Antibody Fv variants against a bacterial ABM domain-containing protein

The target was a bacterial ABM domain-containing protein: MTAYNVVRFRTKPGKEKAFIEAHEKTALNAAGFRKGALIKTGEGTFCFVGEWDDMDSLAAARSSMIGLLDTFRDTLEDLGGNLGVTDPVSGTVVAEVH

The starting Fv, numbered sequentially along each chain, was: VH: QVQLQESGPGLVKPSETLSLTCTVSGFSVENKHLHWVRQAPGKGLEWLGVILNEDFAVYNTPFTSRLTISVDTSKNQFSLKLSSVTAADTAVYYCAREVDGYILHWGQGTLVTVSS VL: EIVLTQSPDFQSVTPKEKVTITCRASQSVLKLLHWYQQKPDQSPKLLIKHASELASGIPSRFSGSGSGTDFTLTINSLEAEDAATYYCQQGYVLPSTFGQGTKLEIK

All structures and binding effects were predicted by computation, and none was measured.

Round 1 tested H:p.His105Leu in CDR-H3 (H: and L: mark the heavy and light chains; target residues have no prefix). The histidine had rested against Asn82. Affinity was expected to stay about the same, so the starting Fv remained the working design. Leucine made no lasting contact, but H:Leu104 met Asn82, perhaps compensating.

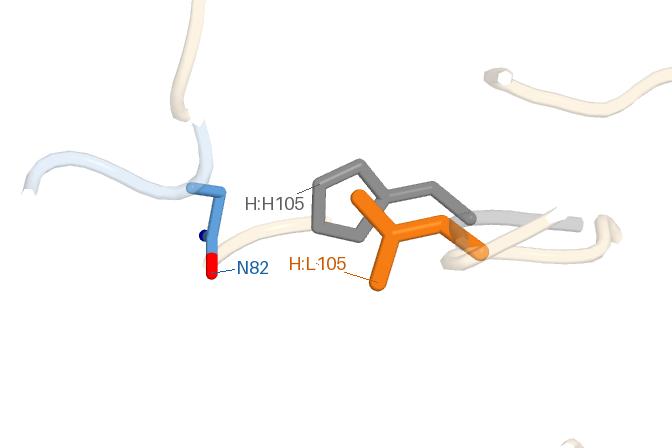
H:p.His105Leu near Asn82, with the old side chain gray, the new one orange and target residues blue. In every panel, a dashed line is a polar contact in that particular model; the text follows the consensus of the predictions, so the two can differ.

Round 2 combined H:p.Asn31Tyr/L:p.Tyr92His. The CDR-H1 asparagine had touched Val89, and the CDR-L3 tyrosine Ser63 and Ile66. The pair was expected to reduce affinity and was dropped. H:Tyr31 kept Val89, while L:His92 formed a backbone hydrogen bond with Ser63 but left Ile66. Hydrogen bonds lost elsewhere, to Ser90 and Arg62, may have contributed.

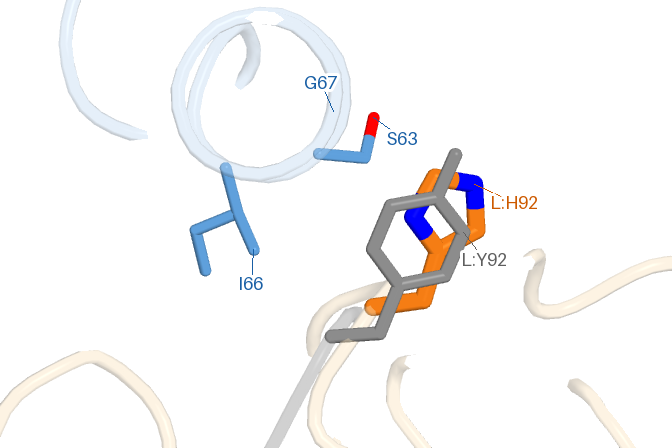
L:p.Tyr92His beside Ser63, Ile66 and Gly67.

Round 3 made H:p.Glu98Gln in CDR-H3, where glutamate had formed a salt bridge with Arg62. This was expected to reduce affinity sharply and was rejected. The complex could no longer be modelled reliably. Glutamine is similar in size but neutral, suggesting that the charge anchored the interface.

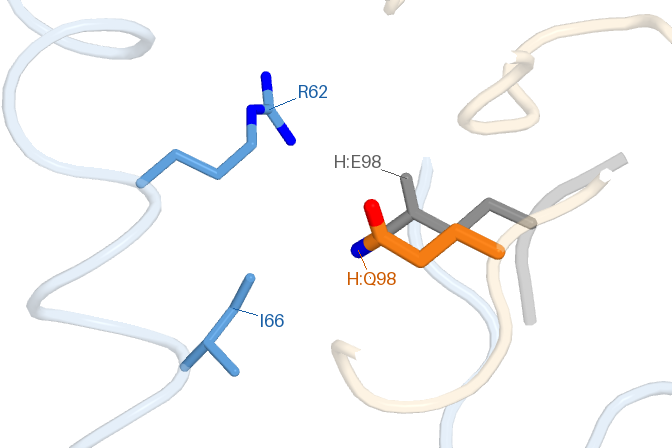
H:p.Glu98Gln with Arg62 and Ile66.

Round 4 introduced H:p.Phe56Tyr/L:p.Leu32Ile. The CDR-H2 phenylalanine had lain against helical Met55, Asp56 and Ala59, and the CDR-L1 leucine against Ile66. Expected to enhance affinity greatly, the pair entered the working design. H:Tyr56 preserved the packing and added a hydrogen bond to Asp56, while L:Ile32 also reached Asp70. The new hydroxyl plausibly helped, although neither substitution was tested alone.

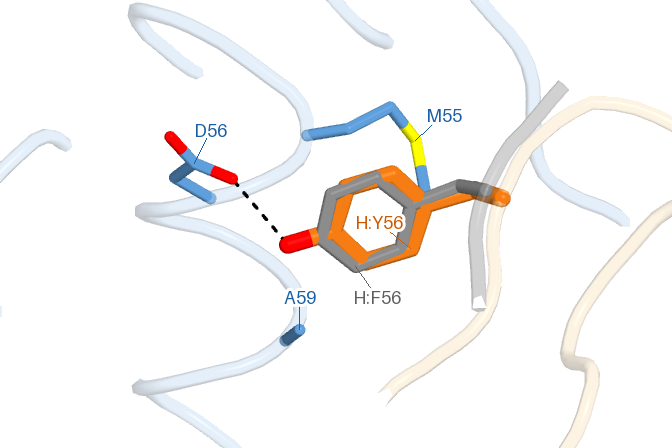
H:p.Phe56Tyr beside Met55, Asp56 and Ala59.

In round 5, H:p.Gly26Ser/H:p.Tyr56Ser replaced that tyrosine and a CDR-H1 glycine whose backbone had bonded to Asn82. A large reduction in affinity was expected, and both were discarded. H:Ser26 lost Asn82, and H:Ser56 retained only Met55. Serine was probably too small to cover the helix, though either change could have hurt.

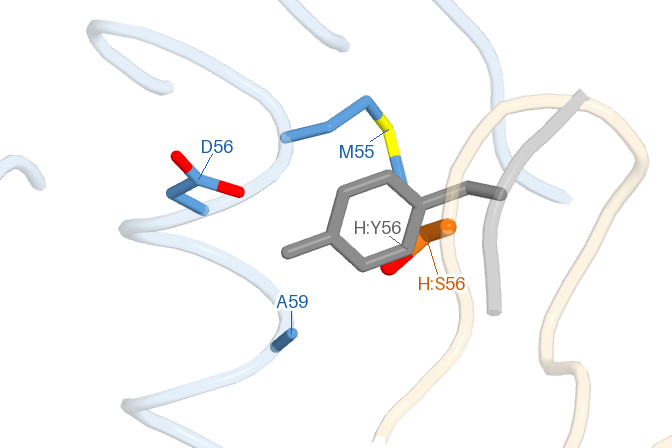
H:p.Tyr56Ser with Met55, Asp56 and Ala59.

Round 6 tried H:p.Gly26Glu/H:p.Arg97Ser. Both old residues had hydrogen-bonded to Asn82 in a target loop, the CDR-H3 arginine to its backbone. The variant was set aside because it was expected to reduce affinity. H:Glu26 kept its bond, but H:Ser97 made no stable contact and L:Ile32 left Asp70. Losing these contacts or glycine's flexibility might have been responsible.

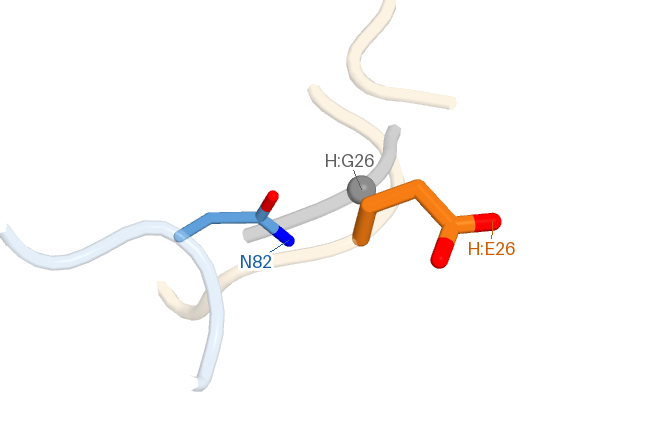
H:p.Gly26Glu near Asn82.

Round 7 paired H:p.Leu52Tyr/H:p.Arg97Ile, replacing the same arginine and a CDR-H2 leucine that had grazed Ala59 and Ser90. Little change in affinity was expected, and neither was kept. H:Tyr52 settled against Met55 and Ala59, whereas H:Ile97 lost Asn82. Added packing may have offset lost hydrogen bonds, or the arginine may have mattered little.

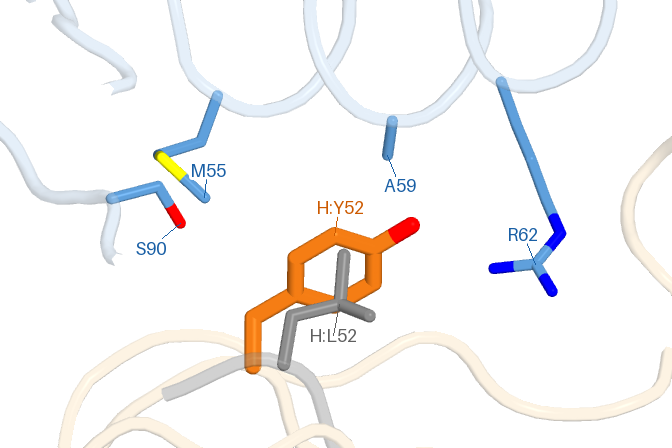
H:p.Leu52Tyr among Met55, Ala59, Arg62 and Ser90.

Round 8 brought H:p.Gly101Tyr/L:p.Leu94Phe. Both positions had contacted Arg62, the CDR-H3 glycine through a backbone hydrogen bond and the CDR-L3 leucine through packing. Together they were expected to enhance affinity and were carried forward. H:Tyr101 kept the bond and lay against Arg62, Ile66 and Leu69, while L:Phe94 stayed on Arg62. Covering more nonpolar helix surface probably helped, but the two contributions were not separated.

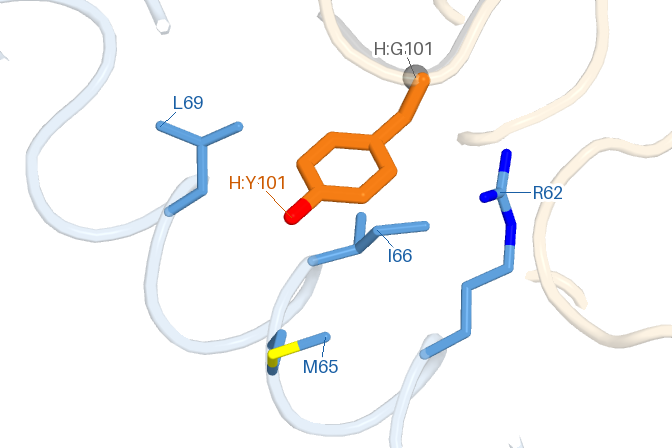
H:p.Gly101Tyr with Arg62, Met65, Ile66 and Leu69.

Round 9 tested H:p.Asp100His in CDR-H3. Aspartate had touched Gly84 and Val85, hydrogen-bonding to the backbones of Val85 and Thr86 and to the Thr86 side chain. The substitution was expected to reduce affinity severely and was dropped. Histidine touched Val85 and Thr86 and kept the side-chain bond, but lost both backbone bonds. A compact carboxylate probably suited the loop's backbone amides better.

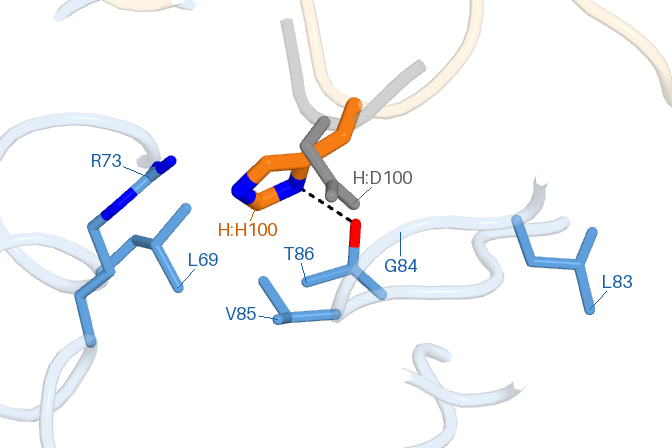
H:p.Asp100His beside Leu69, Arg73 and the loop from Leu83 to Thr86.

In round 10, H:p.Asp100Leu/L:p.Tyr92Pro replaced that loop-binding aspartate and the tyrosine contacting Ser63. Predicted affinity fell steeply, so the working design stood. H:Leu100 touched Leu69, Val85 and Thr86 without hydrogen bonds, and L:Pro92 gained Ile66 but lost the backbone bond with Ser63. Nonpolar packing apparently could not replace the polar contacts.

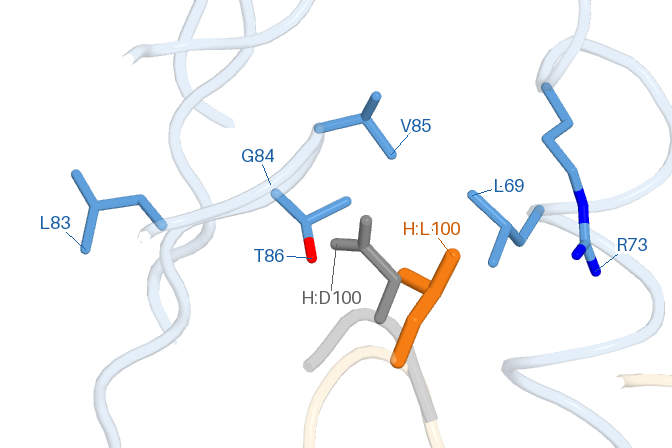
H:p.Asp100Leu with Leu69, Arg73 and the loop from Leu83 to Thr86.

Round 11 made H:p.Leu52Asp/L:p.Glu53Asp. The leucine had brushed Met55, Ala59 and Ser90, and the CDR-L2 glutamate had only just reached Arg73. This pair was expected to reduce affinity and was not retained. H:Asp52 bonded to Ser90 as H:Asn53 lost a bond there, and L:Asp53 had no steady partner. Partly burying a charge merely to exchange hydrogen bonds may have been costly.

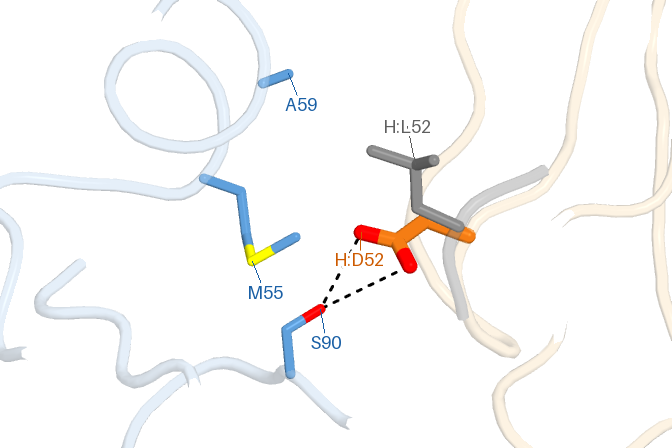
H:p.Leu52Asp near Met55, Ala59 and Ser90.

Round 12 combined H:p.Tyr56Thr/L:p.Tyr92Leu. The first tyrosine had covered Met55, Asp56 and Ala59, and the second had contacted Ser63. Reduced affinity was expected, and both tyrosines stayed. H:Thr56 reached only Met55, while L:Leu92 touched Ser63 and Ile66 without the backbone bond. The loss at heavy position 56 resembled that with serine, making it a plausible cause.

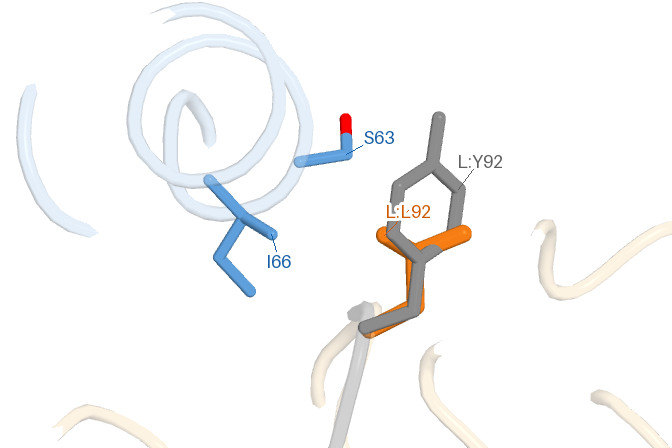
L:p.Tyr92Leu beside Ser63 and Ile66.

Round 13 tried H:p.Tyr56Thr/H:p.Arg97Pro, replacing the tyrosine on the Met55 helix and the arginine bonded to Asn82. The combination was expected to reduce affinity and was rejected. Threonine again held only Met55, proline made no lasting contact, and H:Asp100 lost its bond to Val85. The missing ring probably mattered, and proline may also have distorted CDR-H3.

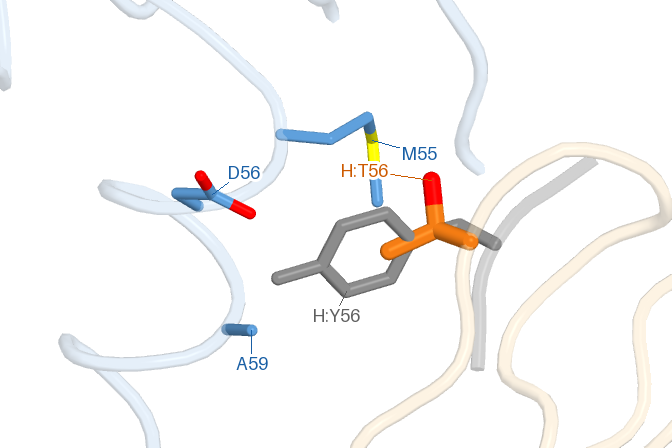
H:p.Tyr56Thr with Met55, Asp56 and Ala59.

Round 14 introduced L:p.Ile32Ala, where isoleucine had touched Ile66. It was expected to enhance affinity and joined the working design. Alanine still met Ile66, and L:Tyr92 now did too. The smaller side chain may have given the tyrosine room to settle against the helix.

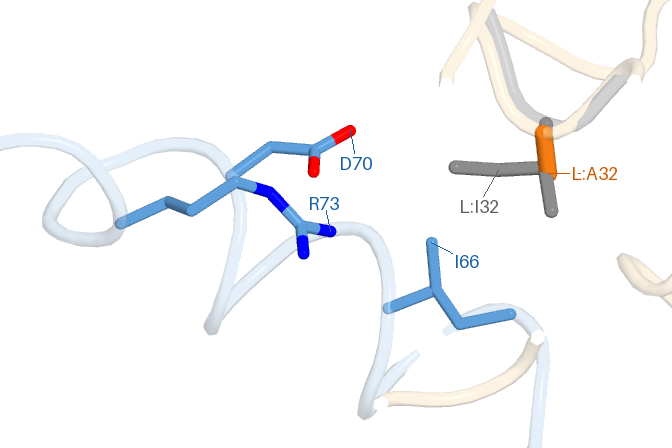
L:p.Ile32Ala near Ile66, Asp70 and Arg73.

In round 15, H:p.Tyr101Met replaced the ring lying against Arg62, Ile66 and Leu69. Expected affinity was essentially unchanged, and tyrosine was retained. Methionine kept the backbone bond and the packing against Arg62 and Ile66, suggesting that neither aromaticity nor the Leu69 contact was essential.

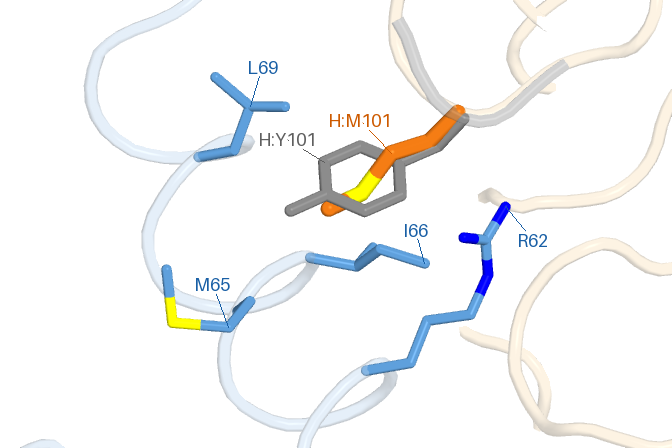
H:p.Tyr101Met with Arg62, Met65, Ile66 and Leu69.

Round 16 tested L:p.Tyr92Leu alone. Tyrosine had touched Ser63 and Ile66 and shared a backbone bond with Ser63. No appreciable change in affinity was expected, so leucine was not adopted. It kept both packing contacts but lost the bond, and L:Ala32 left Ile66. This tolerance pointed to H:p.Tyr56Thr as the liability in round 12, although light position 32 had differed then.

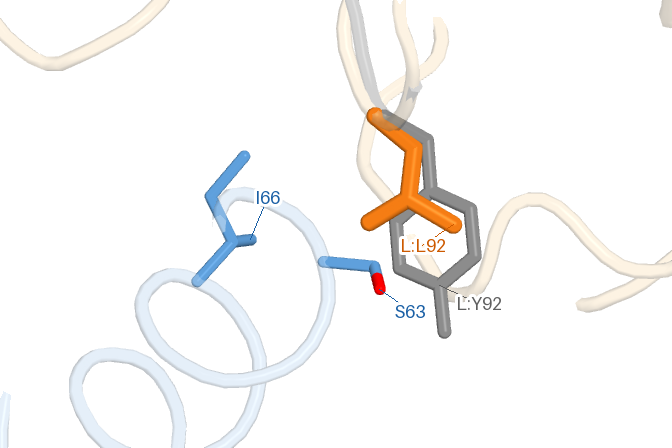
L:p.Tyr92Leu with Ser63 and Ile66.

The best design overall came from round 14 and carried H:p.Phe56Tyr/H:p.Gly101Tyr/L:p.Leu32Ala/L:p.Leu94Phe. Its interface was confidently modelled, and these substitutions together were expected to enhance affinity greatly over the start.

Its sequence was: VH: QVQLQESGPGLVKPSETLSLTCTVSGFSVENKHLHWVRQAPGKGLEWLGVILNEDYAVYNTPFTSRLTISVDTSKNQFSLKLSSVTAADTAVYYCAREVDYYILHWGQGTLVTVSS VL: EIVLTQSPDFQSVTPKEKVTITCRASQSVLKALHWYQQKPDQSPKLLIKHASELASGIPSRFSGSGSGTDFTLTINSLEAEDAATYYCQQGYVFPSTFGQGTKLEIK

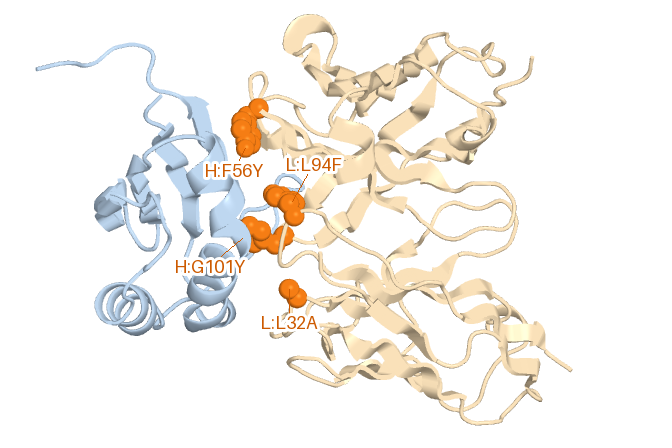
The final complex, with the target pale blue, the binder pale orange and side chains differing from the start as orange spheres.

Against this target, the predictions favored two acidic anchors: H:Glu98 paired with Arg62, and H:Asp100 bonded to Val85 and Thr86. Around them, they favored tyrosine at heavy position 56 to cover the Met55 helix and bond to Asp56, a substantial side chain such as tyrosine or methionine at heavy position 101 against Arg62 and Ile66, and a small one at light position 32. Light position 92 accepted tyrosine or leucine, while L:Phe94 was favored only as part of a pair. The predictions argued against replacing either anchor's carboxylate or shrinking heavy position 56 to a small polar residue.